The target was an Asp23/Gls24 family envelope stress response protein from Microbacterium sp.

Target sequence: MSDLEPLARRVDDALRAVDGVVDVYAARPLAARVLRTTLDADAPLSAVTENTDGLTVEVSIGVTDASPSVDTARRAAIAVGEALGGTPASLTVRVSRVVRDAGAVGAGGVA

Starting antibody Fv, numbered sequentially along each chain: VH: QVQLVQSGAEVKKPGSSVKVSCKASGGTLNFLFVSWVRQAPGQGLEWMGGIIPVLGIANYAQKFQGRVTITADESTSTAYMELSSLRSEDTAVYYCAREAYTPGSGALDYWGRGTLVTVSS VL: DIQMTQSPSTLSASVGDRVTITCRASEGINNYLAWYQQKPGKAPKLLIYKASSLESGVPSRFSGSRSGTEFTLTISSLQPDDFATYYCQQSDSSPWTFGGGTKVEIK

Folding the sequences together gives this model.
């Protein structure tokens, strides 16, 4: 049985680096709320669970309206796949919030 | 090295539909973005749409909205593009291509050889 | 939709020439621009991604640059293998769009 908490934190970190992602939310809000009140603030927000066919990954993100949500979801999915190191997984991406962008938000800067 | 193998050339009548397949060999499409791009004879490249197989989410260029359906079968590592209500101006080579390893770059680093679809009476 | 205006549409050049092709985006696209080379009867081949990054296996005579919404592909010393059509493509926002192409021909 592997400890999936470090992998879930890698997923959270990867998502935060994605252009158009402004925030990462608890993928399972009720369970995450209980964990935050009883555990430290370092608990991962994304959910990574193991099953017989591989991993199941659930993420919840806030995105800027400066780019279409589908493009941000695409970038997020690719970033999750890289964080998983090619491990087979199913992925659910929830766009839980769309934030009106006042211009150059976070990762959307000139590179 | 991954190769994208496309289905063979097709001749279609106006008003019919065509479904082109794109199979990844030597890898998976799972977390990759697969695009469909067409090129009419003597013309430039035109993006039609794409899909992220792991999400099952497809998006389409507005020009093709309502006529194109892009799907993927993760178990066979195959993406499909179906274009309906064919017209003579849909005569083109249809390419599938996948997005490069650089996360979210949108650069298409692997291309199929193309599938010629000819629409004529 | 973001329009990609590519110029020139045709360019005549000799082996050894420095060749410059430009694309201008109708809106900001950050660095989400790729350059492709296409020869007759073949699929496009990726040359440059993220505006200036050289794809593996592509000769170093190819380079890309950006100034605002204007992007440039440069071939420092044209070779016989470089006579082809070149396309730019933006991937900042769906729908992704290509420039109209630049055919590089023998002078």
């Amino acid at each position: 049985m592997s400890d999936l908490e470090p992998l879930a934190r890698r997923v959270d970190d990867a998502l935060r680096a994605v252009d158009g992602v402004v925030d990462v939310y608890a993928a399972r809000p009720l369970a995450a709320r209980v964990l935050r009140t009883t555990l430290d603030a370092d608990a991962p927000l994304s959910a990574v669970t193991e099953n017989t066919d591989g991993l199941t990954v659930e993420v919840s993100i806030g995105v800027t309206d400066a780019s279409p949500s589908v493009d941000t979801a695409r970038r997020a999915a690719i970033a999750v796949g890289e964080a998983l190191g090619g491990t087979p997984a199913s992925l659910t991406v929830r766009v839980s919030r769309v934030v009106r962008d006042a211009g150059a938000v976070g990762a959307g800067g000139v590179a | 090295q991954v190769q994208l193998v496309q289905s063979g050339a097709e001749v279609k009548k106006p008003g019919s539909s065509v479904k082109v397949s794109c199979k990844a060999s030597g890898g998976t499409l799972n977390f990759l973005f697969v695009s469909w791009v067409r090129q009419a004879p003597g013309q430039g490249l035109e993006w039609m749409g794409g899909i992220i197989p792991v999400l099952g989410i497809a998006n389409y260029a507005q020009k093709f909205q309502g006529r194109v359906t892009i799907t993927a079968d993760e178990s066979t590592s195959t993406a499909y593009m179906e274009l309906s209500s064919l017209r003579s101006e849909d005569t083109a080579v249809y390419y599938c291509a996948r997005e490069a390893y650089t996360p979210g770059s949108g650069a298409l680093d692997y291309w199929g050889r193309g599938t010629l679809v000819t629409v004529s009476s | 939709d973001i329009q990609m205006t590519q110029s020139p549409s045709t360019l005549s050049a000799s082996v050894g020439d420095r060749v410059t092709i430009t694309c201008r985006a109708s809106e900001g696209i950050n660095n989400y621009l790729a350059w492709y080379q296409q020869k007759p009867g073949k699929a496009p081949k990726l040359l440059i991604y993220k505006a200036s990054s050289l794809e593996s296996g592509v000769p170093s005579r190819f380079s890309g640059s950006r100034s605002g919404t204007e992007f440039t592909l440069t071939i420092s010393s044209l070779q016989p293998d470089d006579f082809a059509t070149y396309y730019c493509q933006q991937s900042d926002s769906s729908p992704w769009t290509f420039g109209g192409g630049t055919k590089v021909e023998i002078k």

All structures and changes in binding described here were computed, not measured.

## Variant 1: light Y32E

Light Tyr32, in CDR-L1, hydrogen-bonded to target Asp19 and packed against both it and Arg75. With Y32E, predicted binding was much weaker, and the starting design remained the current lead. No reliable pose emerged. Glutamate probably gave up the ring's packing while bringing a negative charge toward Asp19.

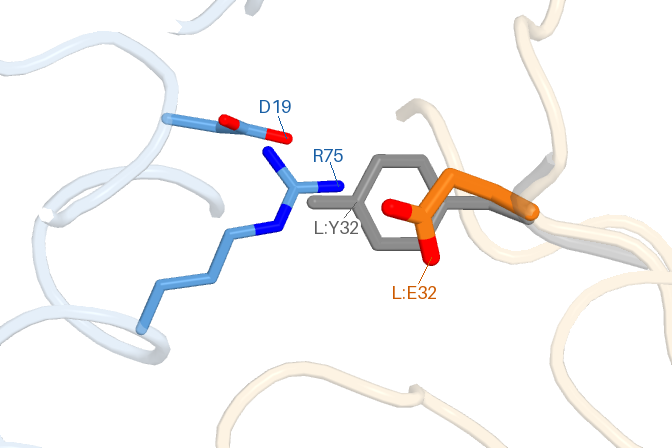
Light Y32E laid onto the earlier pose near target Asp19 and Arg75, with the old side chain gray, the new one orange and target residues blue. Each close-up shows one of several predicted models, with close polar atoms joined by dashes; the text follows the consensus of the predictions, so the two can differ.

## Variant 2: light S94P

Light Ser94, in CDR-L3, hydrogen-bonded to target Asp71 through both backbone and side chain. S94P was predicted to impair binding severely and was dropped. The complex could not be modelled with confidence, but proline has neither an amide hydrogen nor a hydroxyl to offer a carboxylate, which may explain the loss.

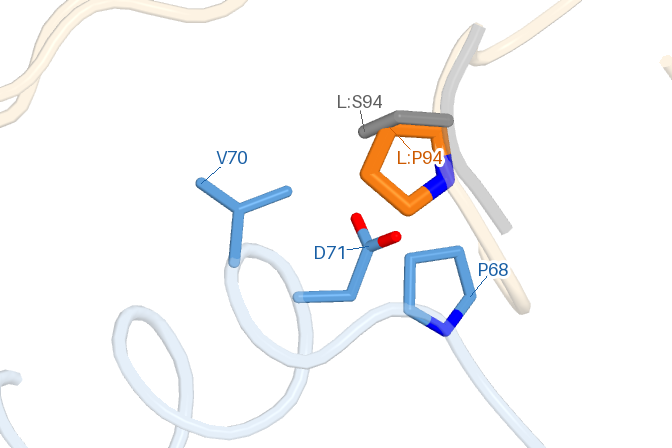
Light S94P laid onto the earlier pose near target Pro68, Val70 and Asp71.

## Variant 3: light Y32R

Y32R placed a positive charge where light Tyr32 met target Asp19 and Arg75. The variant was predicted to bind far worse and was discarded, its pose uncertain. Arginine could pair with Asp19 but might repel Arg75. The loss with either charge suggested that a neutral aromatic residue suited this mixed surface.

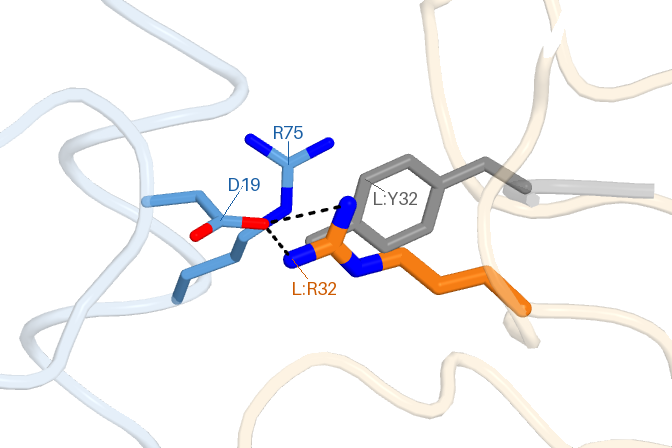
Light Y32R with target Asp19 and Arg75.

## Variant 4: heavy F31Y

Heavy Phe31, in CDR-H1, lay against target Gly81, Leu84, Ala89 and Leu91. F31Y, which added a hydroxyl to the ring, greatly weakened predicted binding and was not kept. No dependable pose was obtained. This nonpolar patch may have lacked room or a hydrogen-bond partner for the hydroxyl.

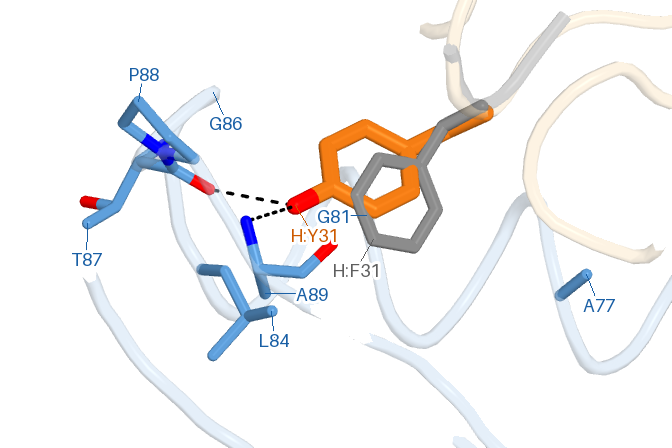
Heavy F31Y with target Ala77, Gly81, Leu84 and Ala89.

## Variant 5: light S93D

Light Ser93, in CDR-L3, rested against Pro68 in a target loop. S93D was predicted to bind far worse, leaving the current lead unchanged. Its placement was uncertain, although a new carboxylate close to target Asp71 would plausibly be repelled.

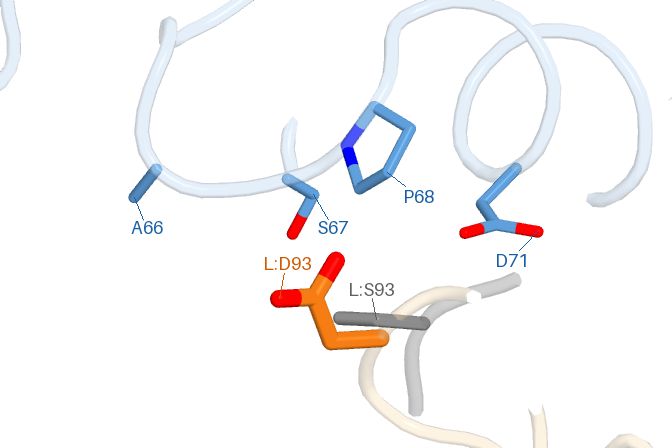
Light S93D with target Ser67, Pro68 and Asp71.

## Variant 6: heavy F31W

F31W enlarged the ring that heavy Phe31 presented to target Gly81, Leu84, Ala89 and Leu91. Predicted binding was weaker, though the loss was smaller than with tyrosine, and phenylalanine stayed. The pose was again unreliable. Both replacements were larger and carried a polar group, so either property could have been responsible.

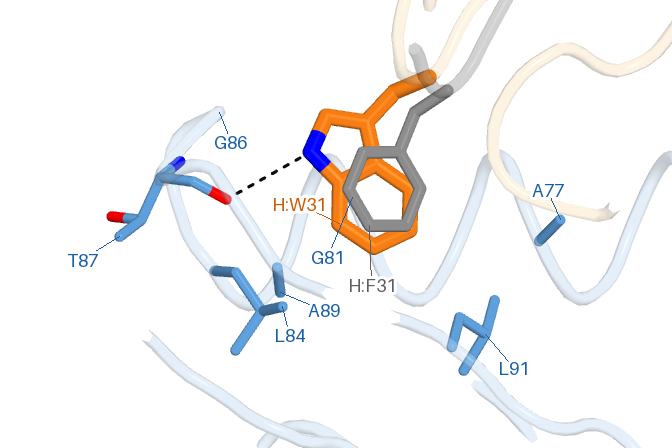
Heavy F31W with target Gly81, Leu84, Ala89 and Leu91.

## Variant 7: light S93F

S93F put an aromatic ring in place of light Ser93, next to target Pro68. The edit was predicted to impair binding sharply and was rejected, with no well-defined complex. Although rings often stack on proline, this result and S93D together suggested a position suited to a small, neutral side chain.

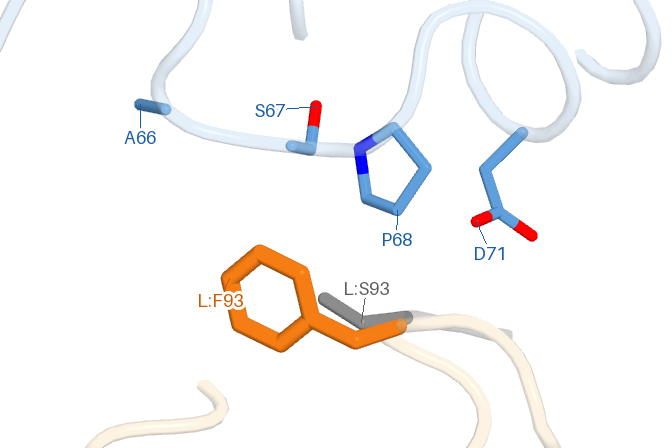
Light S93F laid onto the earlier pose near target Ser67, Pro68 and Asp71.

## Variant 8: light N31Y

Light Asn31, in CDR-L1, had no consistent contact with the target. With N31Y, predicted binding was much weaker, so asparagine was retained. No trustworthy pose was found, and the contacts did not explain the loss.

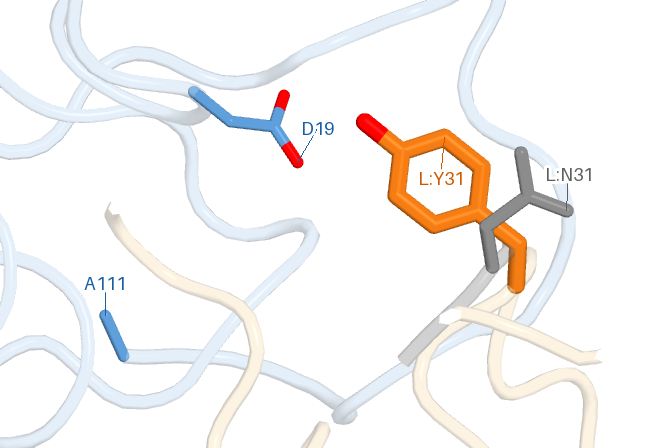
Light N31Y with target Asp19 and Ala111.

## Variant 9: heavy P103G

Heavy Pro103, in CDR-H3, packed against Glu82 on a target helix. P103G was predicted to improve binding, and the variant became the current lead. The Gly103 backbone hydrogen-bonded to Glu82. Elsewhere, heavy Phe31 gained contact with target Val80, while heavy Leu55 lost contact with Ala77. Removing the proline ring freed an amide hydrogen and probably let the loop settle against the helix.

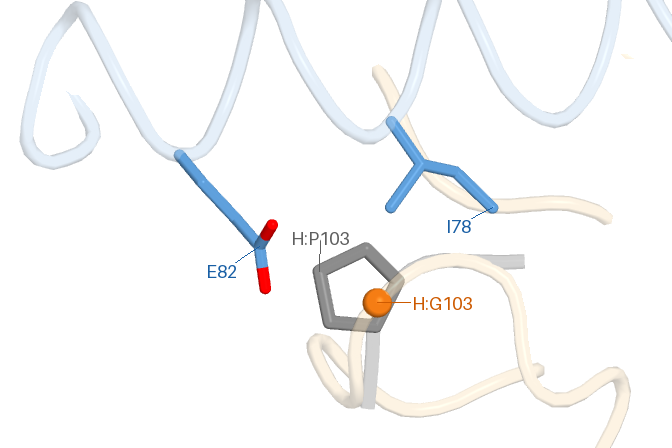
Heavy P103G with target Ile78 and Glu82.

## Variant 10: heavy F31L

In the current lead, heavy Phe31 touched target Val80, Gly81, Leu84, Ala89 and Leu91. F31L left predicted binding about the same and was not adopted. Leucine retained only Gly81 and Leu91, but heavy Asn30 gained packing on target Pro88, as did heavy Glu99 on Arg74. These gains may have offset the smaller side chain.

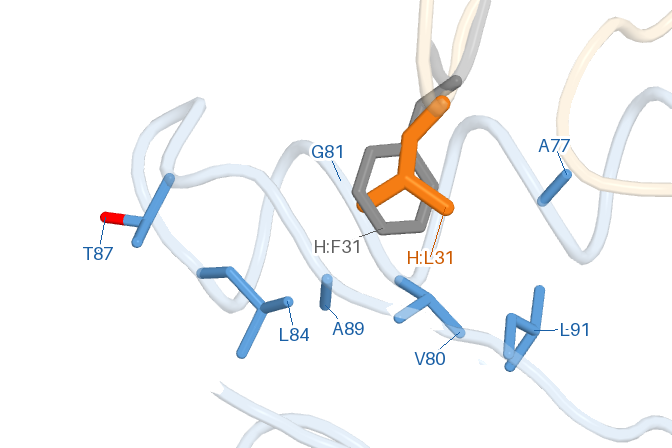
Heavy F31L with target Val80, Gly81, Leu84, Ala89 and Leu91.

## Variant 11: heavy L55K

Heavy Leu55, in CDR-H2, packed on Leu91 and Val93 of a target strand. The L55K variant was predicted to bind far worse and was set aside. It could not be positioned reliably. Lysine probably fitted poorly because these hydrophobic neighbours offered nothing to balance its charge.

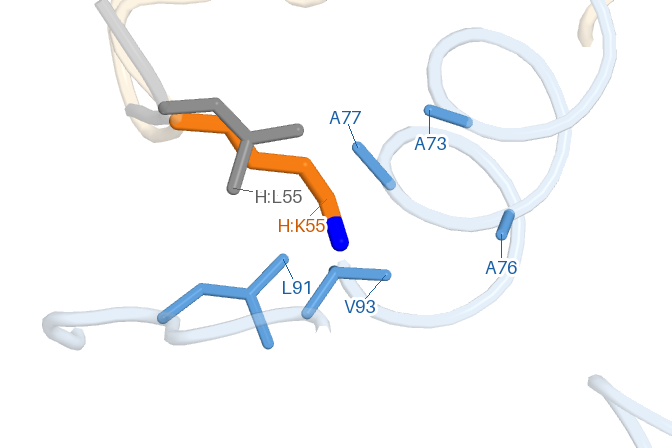
Heavy L55K laid onto the earlier pose near target Ala77, Leu91 and Val93.

## Variant 12: heavy N59T

Heavy Asn59, in CDR-H2, lay against target Val70. Predicted binding was stronger with N59T, which joined P103G in the current lead. Threonine touched the same valine, so no new partner accounted for the gain. Its methyl group may have matched that nonpolar side chain better than the asparagine amide did.

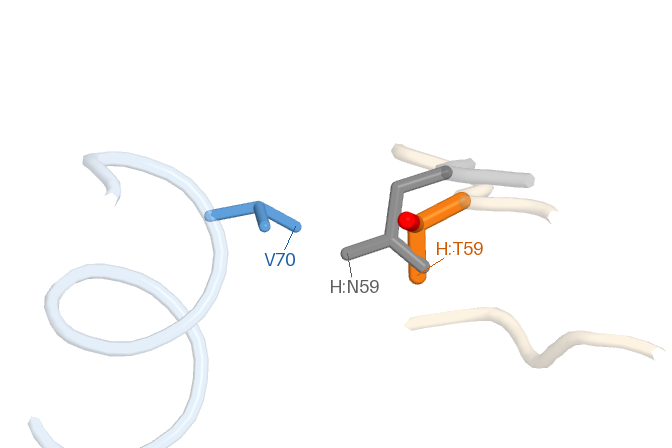
Heavy N59T with target Val70.

## Variant 13: heavy G104R

Heavy Gly104, in CDR-H3, formed backbone hydrogen bonds with target Arg74 and Arg75. G104R was predicted to impair binding heavily and was not carried forward. The pose was unresolved, but a long, positive side chain would probably crowd and repel these arginines where glycine allowed a close approach.

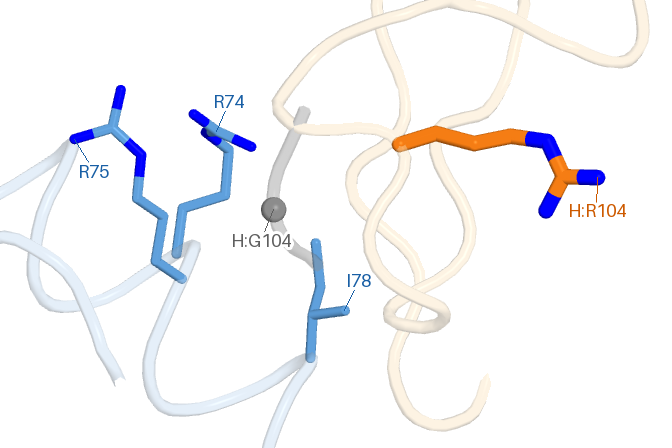
Heavy G104R laid onto the earlier pose near target Arg74, Arg75 and Ile78.

## Variant 14: heavy L55Y

L55Y introduced a ring where heavy Leu55 met target Leu91 and Val93. Predicted binding was far weaker, and the current lead stood. Tyrosine touched Ala77 and Leu91 but not Val93, and heavy Phe31 lost its packing on Leu84, Ala89 and Leu91. The bulkier residue appeared to displace Phe31 from the patch they shared.

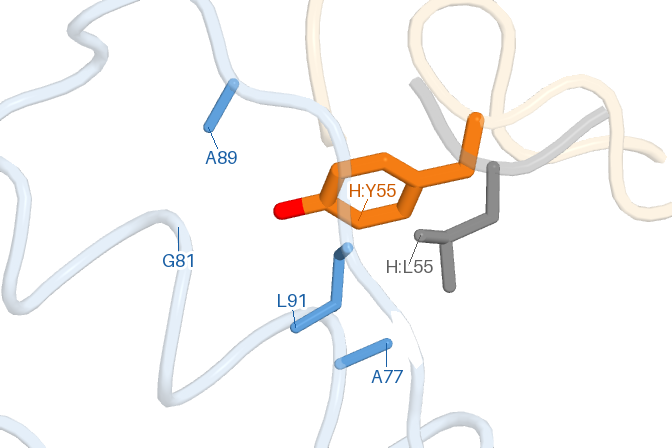
Heavy L55Y with target Ala77, Ala89 and Leu91, the earlier binder laid onto the new pose.

## Variant 15: light D92A

Light Asp92, in CDR-L3, hydrogen-bonded through its backbone to target Arg75. The D92A variant was predicted to bind better and became the current lead, retaining P103G and N59T. Alanine only grazed Asp71 and Arg75, and light Ser91 also lost its backbone bond to Arg75, while heavy Phe31 gained target Pro88. These contacts did not clearly explain the gain. Removing a negative charge near Asp71 may have helped.

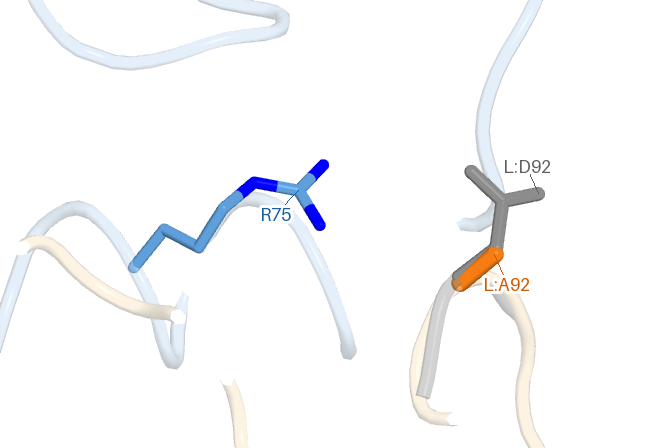
Light D92A with target Arg75.

## Variant 16: heavy F31L

F31L was tested again, with heavy Phe31 now covering target Ala77, Val80, Gly81, Leu84, Pro88, Ala89 and Leu91. This time it was predicted to impair binding, and phenylalanine was kept. Leucine reached only Val80, Gly81 and Leu91. Light Ser94 lost its backbone bond to Asp71, although heavy Gly103 regained one to Glu82 that the current lead lacked. With the ring more widely engaged than before, shrinking it probably cost more.

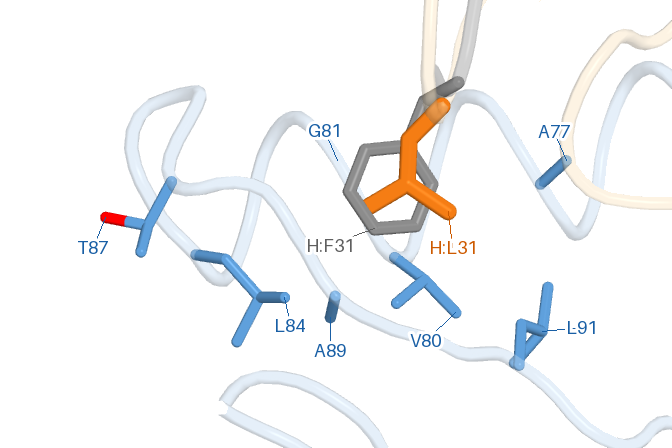
Heavy F31L with target Ala77, Val80, Gly81, Leu84, Ala89 and Leu91.

## Variant 17: light N30S

Light Asn30, in CDR-L1, made only marginal contact with target Asp19. Predicted binding was essentially unchanged by N30S, and the edit was not kept. Serine brushed target Val110 instead, and the bond from heavy Gly103 to Glu82 reappeared. This peripheral position seemed to contribute little with either side chain.

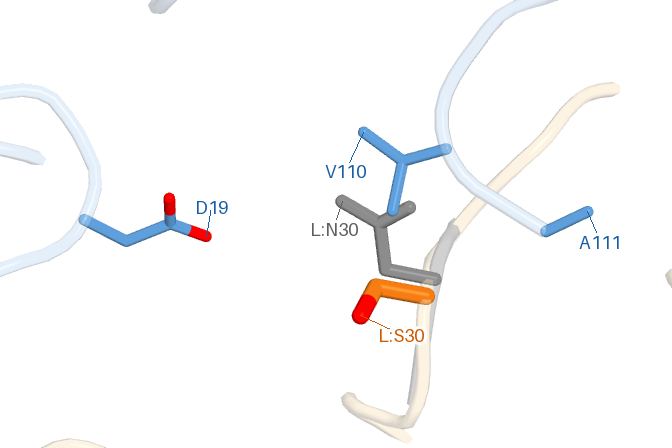
Light N30S with target Asp19, Val110 and Ala111.

## Variant 18: light S94E

In the current lead, light Ser94 hydrogen-bonded to target Asp71 through its backbone. S94E was predicted to bind much worse and was discarded. Glutamate placed its negative charge close to Asp71. Heavy Asn30 and Phe31 both lost contact with target Pro88, while heavy Leu55 gained Ala73. Repulsion probably disrupted the bond to Asp71, which proline would also have removed, and shifted the binder.

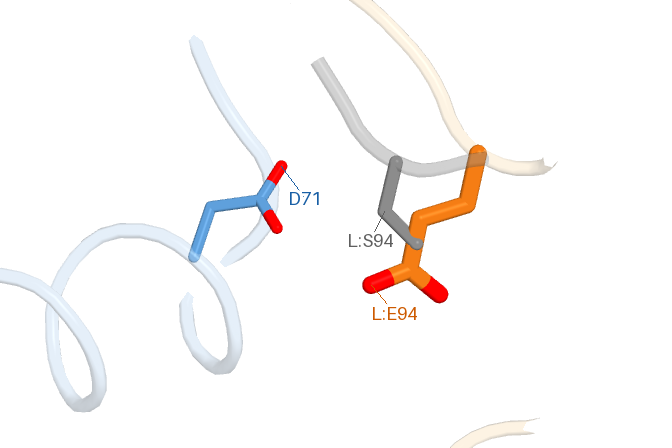
Light S94E with target Asp71.

## Final design and target preferences

The best design was variant 15, carrying heavy P103G, heavy N59T and light D92A. It was predicted to bind far better than the starting design, with a confidently modelled interface.

Final sequence: VH: QVQLVQSGAEVKKPGSSVKVSCKASGGTLNFLFVSWVRQAPGQGLEWMGGIIPVLGIATYAQKFQGRVTITADESTSTAYMELSSLRSEDTAVYYCAREAYTGGSGALDYWGRGTLVTVSS VL: DIQMTQSPSTLSASVGDRVTITCRASEGINNYLAWYQQKPGKAPKLLIYKASSLESGVPSRFSGSRSGTEFTLTISSLQPDDFATYYCQQSASSPWTFGGGTKVEIK

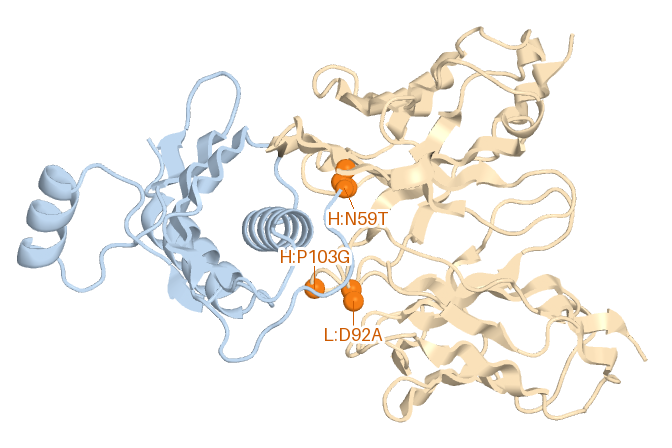
The final complex, with the target pale blue, the binder pale orange and side chains that differ from the start as orange spheres.

The predictions favored nonpolar side chains of closely matched size on the target patch spanning Ala77 to Val93. Phenylalanine at heavy 31 and leucine at heavy 55 suited it, whereas tyrosine at either position, tryptophan at 31 and lysine at 55 did not. Leucine at 31 was at best neutral. Threonine was preferred to asparagine at heavy 59, against target Val70.

Target Arg74 formed a salt bridge with heavy Glu99 and was flanked by heavy Phe33, heavy Ile52 and light Trp96, while heavy Tyr101 covered target Ile78, Gly81, Glu82 and Gly86. These binder residues were never edited, so their importance was inferred from the model alone. Close to this helix, the predictions favored glycine over proline at heavy 103 and over arginine at heavy 104.

On the light chain, they favored neutral, aromatic Tyr32 between target Asp19 and Arg75, and asparagine over tyrosine at 31. Near target Pro68 and Asp71 they favored small, uncharged residues: Ala92, Ser93 and Ser94, the last with its backbone free to hydrogen-bond. The features to avoid there were negative charge at any of these positions, a bulky ring at 93 and proline at 94.